A cysteine wedged between a phenylalanine and a proline marks the binding site on this target, a MIP18 family-like domain-containing protein from Parvarchaeum. The site spans the cysteine's loop, the helix that follows and a second, acidic loop. The binder is a nanobody. All structures and binding outcomes here are computed predictions, not measurements.

Target sequence: MEIKVKEEDVIKGLKQCYDPEIPANIYDLGLVYKIEINGTEVNIVMTLTSPFCPVTDYLVEDIRGKVMDFSGATKVNIDITFDPPWTKDNMTDEARAELGI

Starting nanobody: QVQLQESGGGLVQAGGSLRLSCAASGTISRILAMGWYRQAPGKEREFVAAIDIGGKTKYADSVKGRFTISRDNAKNTVYLQMNSLKPEDTAVYYCAVYTFDRRRNRFPVYWGQGTQVTVSS

Computed backbone of the complex, before any changes:
Amino acid sequence: MEIKVKEEDVIKGLKQCYDPEIPANIYDLGLVYKIEINGTEVNIVMTLTSPFCPVTDYLVEDIRGKVMDFSGATKVNIDITFDPPWTKDNMTDEARAELGI
Amino acid sequence: QVQLQESGGGLVQAGGSLRLSCAASGTISRILAMGWYRQAPGKEREFVAAIDIGGKTKYADSVKGRFTISRDNAKNTVYLQMNSLKPEDTAVYYCAVYTFDRRRNRFPVYWGQGTQVTVSS
Repeated sequence: MEIKVKEEDVIKGLKQCYDPEIPANIYDLGLVYKIEINGTEVNIVMTLTSPFCPVTDYLVEDIRGKVMDFSGATKVNIDITFDPPWTKDNMTDEARAELGI
Repeated sequence: QVQLQESGGGLVQAGGSLRLSCAASGTISRILAMGWYRQAPGKEREFVAAIDIGGKTKYADSVKGRFTISRDNAKNTVYLQMNSLKPEDTAVYYCAVYTFDRRRNRFPVYWGQGTQVTVSS
């Protein structure tokens, strides 16, 4: 059986990962800027709600594991950027409703 | 679950010093980092300082050279030594404790109730 990485399965993995400070998943928070799939390799460009997050490495490893588990990807590369910076306007309507804003 | 007890705030003259403490207790899974944020009236909460489990520190530019963060791992306690205090340091200071919840595979942060620091001119 061939494993075919689908963006929808990558997104399912991302939705299992939560921001340490804001109780919503990183995808619905609008932290994910780009998802690129090359065969079984996934490249993710994303940001954080704060550049001062002291647990970034742990969060990155959690994201890698969840994306691999849900999508079948054999390699996940995560690039953290703060350009553009994240703002609350990046959130989905679902995230806003869940947070009561 | 996790309880945070902050202490050390108060009123101080400009140029003075204060030392904040935050002790974490309760059902604590794994502490990855501890830190301090502050919020002045009418402003958003801003980062002050953090220290991770390996002892690596981070500071906001506005406090570098004046504030020192440290921790006592045996007591699950973080300290913030605040020297050369300025009126613009006046704020409610909040302890933040970053953990790993293995059961839920999440990285929750816990917040203290806040302690007031007032620096008069």

Residues are numbered sequentially along each chain, not by an antibody scheme. Each trial changes the template, the best binder so far, which is initially the starting nanobody.

## Trial 1

Is L32G+I53L+Y98M likely to make the binder stickier? In CDR1, L32 rests on the target's V55 and Y58, and in CDR2, I53 grazes that same tyrosine. In CDR3, Y98 lies against target P20, P54 and V55 and hydrogen-bonds to E21.

No, it is predicted to be far less sticky, and the template stays. No reliable pose emerges. Glycine removes a hydrophobic side chain and methionine lacks tyrosine's ring and hydroxyl, so either could contribute.

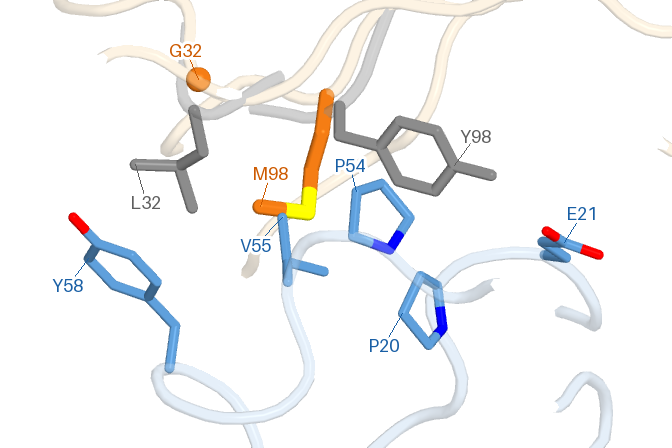
Y98M and L32G overlaid on the template's pose, with old side chains gray, new ones orange, and target P20, E21, P54, V55 and Y58 blue. Here and below, any dashes link polar atoms that lie close in one sampled model; the text counts only contacts that most of the models share.

## Trial 2

Is it true that L32H+R106K would impair recognition? L32 touches target V55 and Y58, while R106 in CDR3 leans on target Y18.

True, predicted recognition falls sharply, and the changes are dropped. The binder cannot be placed with confidence. A polar histidine may suit leucine's hydrophobic patch poorly, though its effect is not isolated.

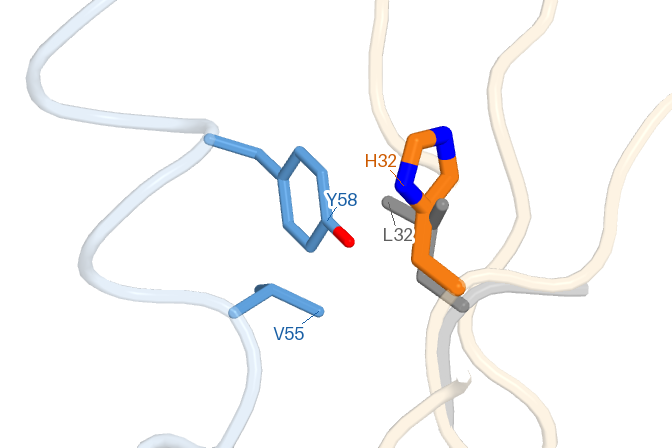
L32H beside target V55 and Y58.

## Trial 3

Is there any binding penalty from L32I+Y98D? L32 covers target V55 and Y58, and Y98 bridges the two target loops.

Yes, a large penalty is predicted, so the template stands. There is no dependable pose. Aspartate would put a negative charge near target E21 and remove the bridging ring, while isoleucine's different branching may add a cost.

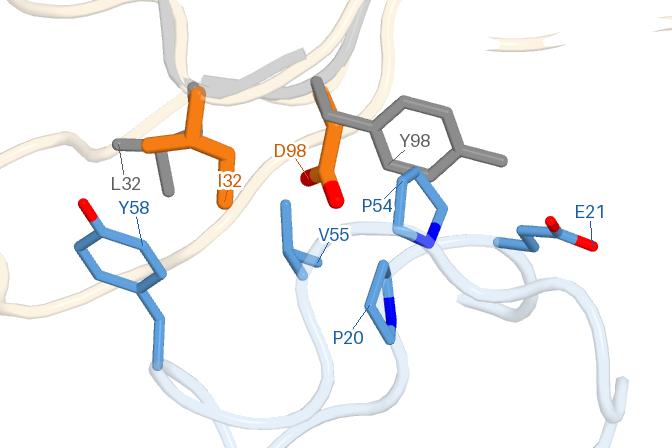
Y98D and L32I overlaid on the template's pose, with target P20, E21, P54, V55 and Y58.

## Trial 4

What does F107Y+P108Y do to binding? In CDR3, F107 sits against target Y58 and D62, and P108 skims target P20.

It leaves predicted binding about unchanged and is not kept. Y107 adds contacts with target P20 and L59 and a hydrogen bond to the Y58 backbone, while Y108 remains peripheral. Losses elsewhere may offset this: binder Y37 loses its hydrogen bond to target E21, and binder V109 its packing against P20.

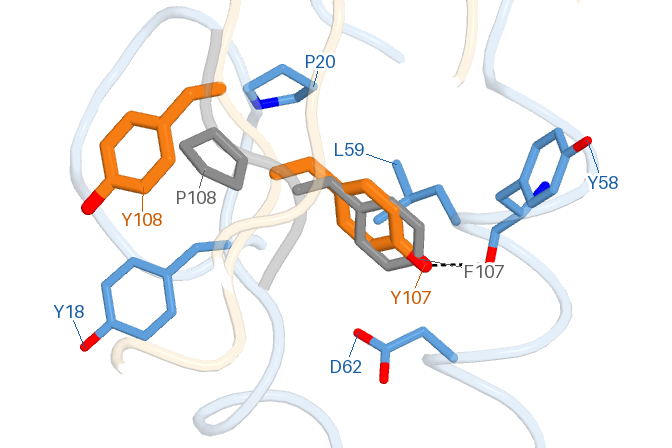
F107Y and P108Y with target Y18, P20, Y58, L59 and D62.

## Trial 5

How would K58F+Y98M+N105I affect complex formation? Binder K58 hydrogen-bonds to the backbone of target C53, Y98 spans both target loops, and N105 hydrogen-bonds to target D62.

Complex formation is predicted to be strongly disfavoured, and the template remains. No convincing pose is found. Each change removes a hydrogen-bonding group, and the recurrence of Y98M suggests, without proving, that the tyrosine matters.

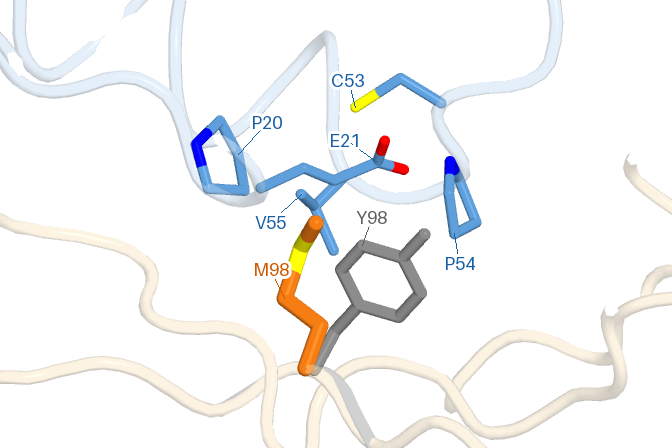
Y98M overlaid on the template's pose, with target P20, E21, C53, P54 and V55.

## Trial 6

Is A33V+Y98T+R106T likely to make the binder stickier? A33 and Y98 both meet target P54, with Y98 also reaching P20, E21 and V55. R106 rests on target Y18.

No, it is expected to be much less sticky and is set aside. Its placement is uncertain. Valine might crowd target P54, and threonine is probably too short to replace either longer side chain.

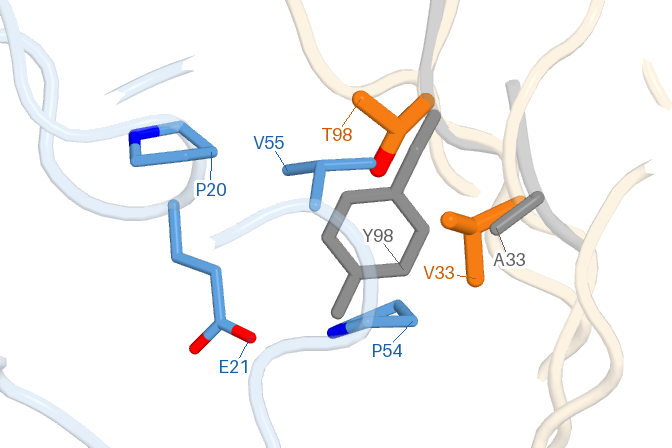
Y98T and A33V overlaid on the template's pose, with target P20, E21, P54 and V55.

## Trial 7

Would K58N+N105G impair recognition? Binder K58 hydrogen-bonds to the target's C53 backbone, and N105 to target D62.

No, predicted recognition stays steady, and the template is retained. Binder N58 only brushes target F52, and G105 hardly reaches target D62 and K66. The old hydrogen bonds seem dispensable, or perhaps binder F107 compensates through new contacts with target P20 and L59.

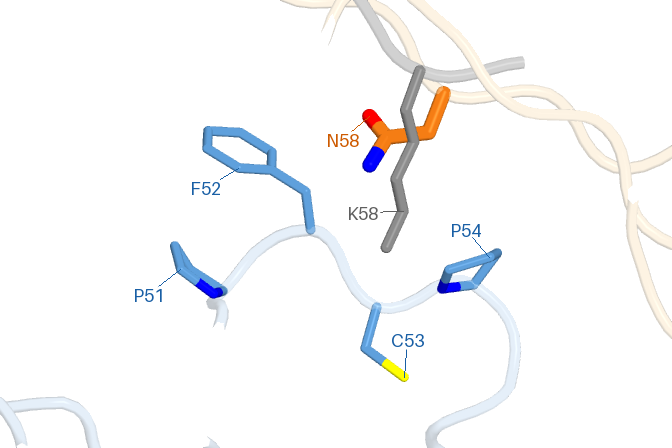
K58N beside target P51, F52, C53 and P54.

## Trial 8

Does R106K+F107Y+P108V carry a binding penalty? R106 contacts target Y18, F107 meets target Y58 and D62, and P108 grazes target P20.

None is predicted, and no bonus either, so nothing carries forward. The replacements keep those contacts, and the backbone of binder N105 gains a hydrogen bond to target K66. Lysine and tyrosine probably preserve the relevant chemistry. Tolerance of R106K here points toward L32H as the problem in trial 2.

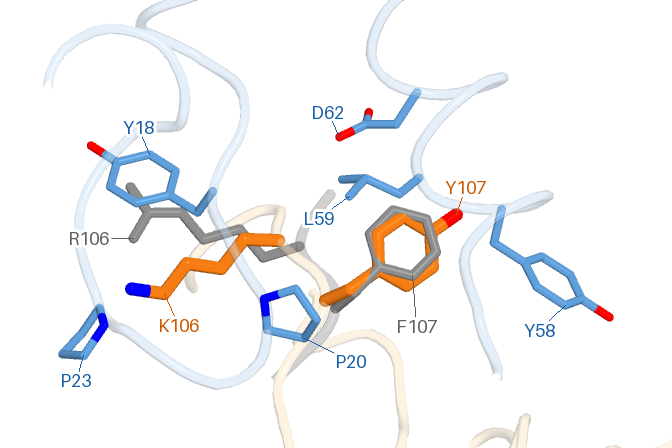
F107Y and R106K with target Y18, P20, Y58, L59 and D62.

## Trial 9

What happens to binding with L32Y+R106L? L32 nestles against target V55 and Y58, and R106 against target Y18.

Modelled binding is severely impaired, and the template holds. No trustworthy pose results. Tyrosine may be too bulky for leucine's space, although losing the positive charge beside target Y18 could also matter.

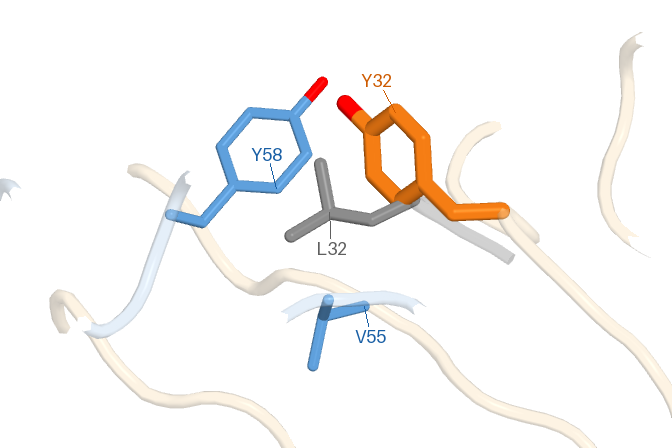
L32Y beside target V55 and Y58.

## Trial 10

What should N105R+F107L do to complex formation? N105 hydrogen-bonds to target D62, and F107 lies on target Y58 and D62.

Complex formation is predicted to be essentially unaffected, so the pair is not adopted. R105 forms a salt bridge with target D69 and a backbone hydrogen bond to K66. L107 settles on target Y58 and L59, suggesting that this position can do without an aromatic ring.

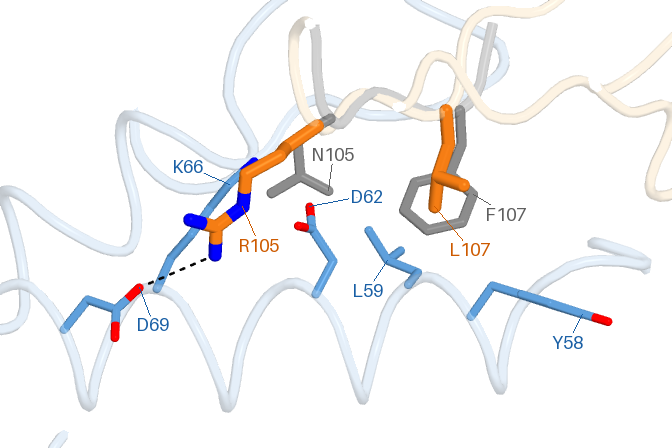
F107L and N105R with target Y58, L59, D62, K66 and D69.

## Trial 11

Should L32F+D52G make the binder stickier? L32 touches target V55 and Y58, while binder D52 in CDR2 just reaches target P54.

No, it is computed to be far less sticky, and the template stays. The pose is unresolved. Phenylalanine keeps position 32 hydrophobic, so shape may matter there too, though glycine could also loosen CDR2.

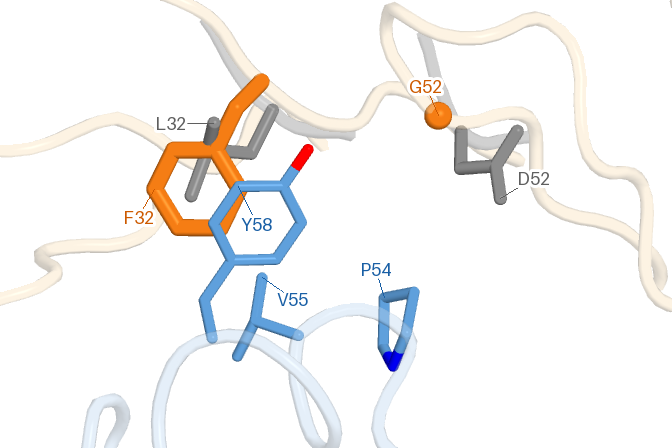
L32F and D52G with target P54, V55 and Y58.

## Trial 12

Is it true that F100Y+N105R would impair recognition? F100 in CDR3 has no consistent target contact, and N105 hydrogen-bonds to target D62.

Not true: recognition is predicted to improve, and this design becomes the template. R105 lies against target K66 and hydrogen-bonds to it through its own backbone, while Y100 still makes no lasting contact. N105R brings no net gain in trial 10, and the contacts do not settle which change helps here.

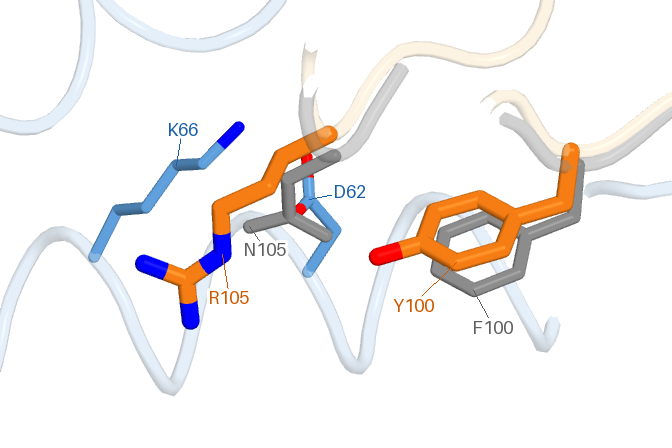
N105R and F100Y with target D62 and K66.

## Trial 13

Is there a binding penalty from A50L+Y98R+F107I? A50 in CDR2 touches target P54. Y98 contacts target P54 and V55 and hydrogen-bonds to E21, and F107 meets target Y58 and D62.

Yes, a heavy one is predicted, and the changes are discarded. No reliable arrangement appears. Arginine could pair with target E21 but may not reproduce tyrosine's packing, and leucine may crowd P54.

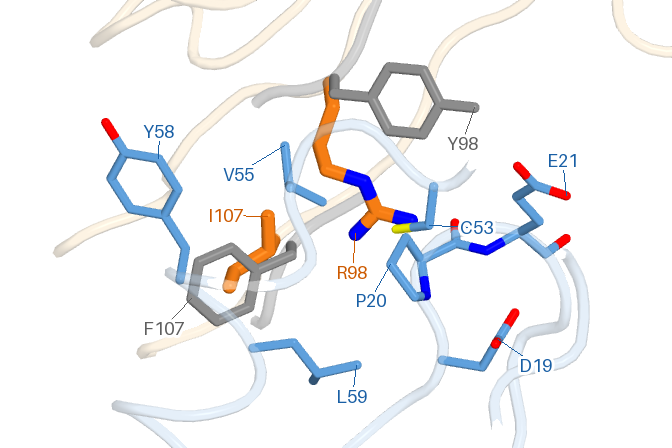
Y98R and F107I overlaid on the template's pose, with target D19, P20, E21, C53, V55, Y58 and L59.

## Trial 14

What does L32I+R106M do to binding? L32 rests on target V55 and Y58, and R106 now both contacts and hydrogen-bonds to target Y18.

It impairs predicted binding, so the template stands. I32 keeps both partners, and M106 stays on target Y18 without the hydrogen bond. The cost may come from that lost bond, the lost charge or a poorer fit of isoleucine.

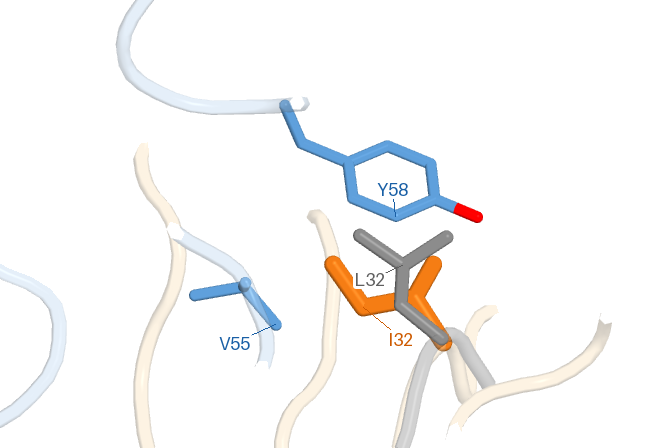
L32I beside target V55 and Y58.

## Trial 15

How would complex formation respond to R104L+R105G+F107I? R104 has no regular target partner, R105 engages target K66, and F107 lies against target Y58 and D62.

It is predicted to stay about the same, and the template is kept. L104 also lacks a partner, G105 merely grazes target K66, and I107 retains target Y58. Neither arginine appears essential in this combination.

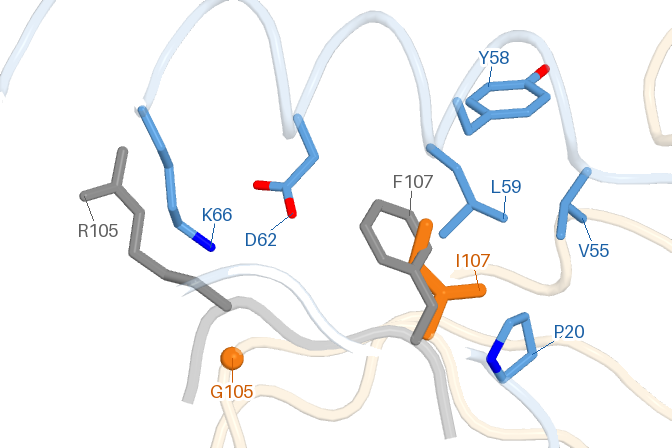
F107I and R105G with target P20, V55, Y58, L59, D62 and K66.

## Trial 16

Is R105N+F107I+P108K likely to make the binder stickier? R105 contacts and hydrogen-bonds to target K66, F107 touches target Y58 and D62, and P108 skims target P20.

Yes, it is predicted to be stickier and becomes the template. N105 keeps the backbone bond to target K66, and I107 fits against target P20, Y58 and L59. Binder I53 gains packing on target Y58, while binder L32 loses target V55 and R106 loses its hydrogen bond to target Y18.

Isoleucine may suit this hydrophobic patch, though it brings no net gain in trial 15. K108 scarcely touches target P20, but its charge might complement the neighbouring D19 and E21.

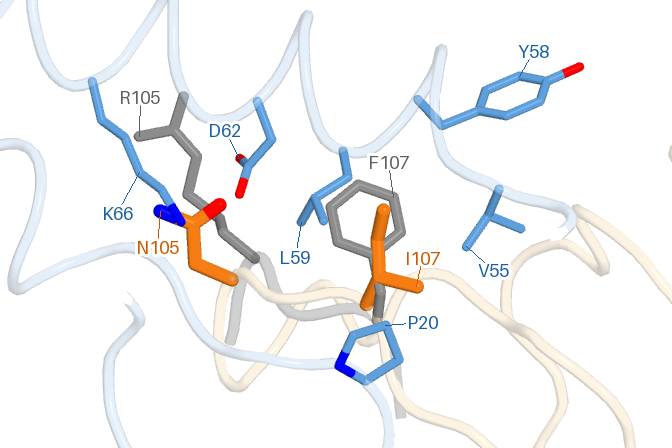
F107I and R105N with target P20, V55, Y58, L59, D62 and K66.

## Trial 17

Would T57I+I107F+K108P impair recognition? Binder T57 in CDR2 has no persistent target contact, I107 sits on target P20, Y58 and L59, and K108 brushes P20.

Yes, predicted recognition is greatly impaired, and the template stays. F107 keeps isoleucine's partners and adds target D62. Binder L32 regains target V55 and Y98 hydrogen-bonds to target E21, but I53 loses its packing on target Y58 and N105 its bond to target K66. These shifts do not explain so large a drop. It is consistent with I107 and K108 being useful together, although T57I could be responsible.

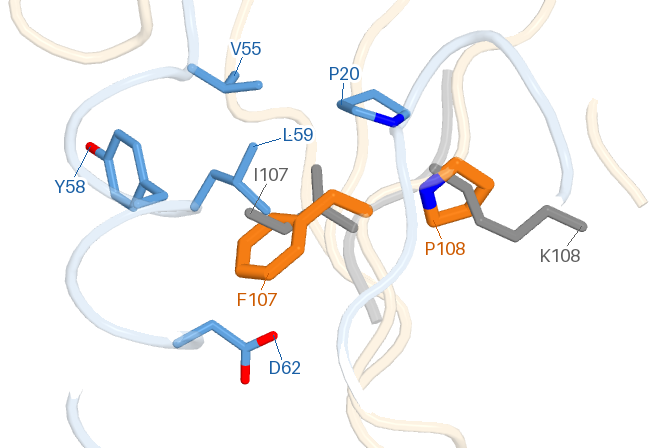
I107F and K108P with target P20, V55, Y58, L59 and D62.

## What this target wants

The best design comes from trial 16 and differs from the start by F100Y+F107I+P108K. It is predicted to bind far better than the starting nanobody, with moderate confidence in its interface.

Final nanobody: QVQLQESGGGLVQAGGSLRLSCAASGTISRILAMGWYRQAPGKEREFVAAIDIGGKTKYADSVKGRFTISRDNAKNTVYLQMNSLKPEDTAVYYCAVYTYDRRRNRIKVYWGQGTQVTVSS

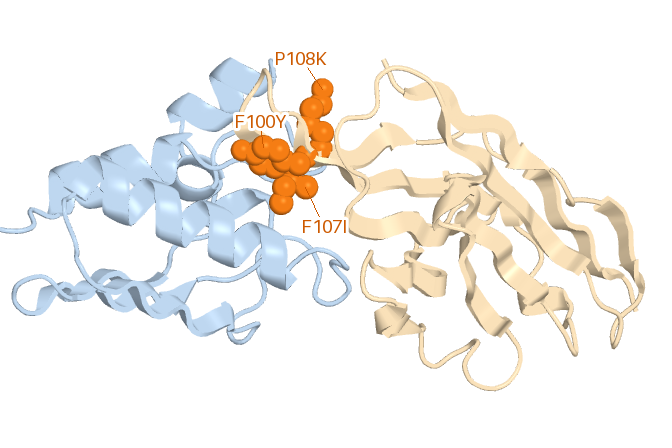
The final complex, with the target pale blue, the binder pale orange and the side chains of F100Y, F107I and P108K as orange spheres.

The predictions favour closely fitted hydrophobic contacts on both target loops and the helix. Binder Y98 spans target P20, P54 and V55, while binder L32, I53 and I107 gather around target Y58. The binder's small A33 and A50 meet target P54, and its F47 meets target F52. Around this core, binder R45 pairs with target E21, the V109 backbone bonds to target P20, and R106 lies on target Y18.

On the binder, the favoured choices are leucine at 32, tyrosine at 98 and a long, positive side chain at 106. Position 107 accepts several largely hydrophobic residues, with isoleucine faring best alongside K108 and Y100, and position 105 tolerates asparagine, arginine or glycine. The predictions argue against replacing L32 or Y98 or enlarging A33 or A50, though these changes are only ever tested alongside others. An extra hydrogen bond or salt bridge to the target's helix does not guarantee better predicted binding.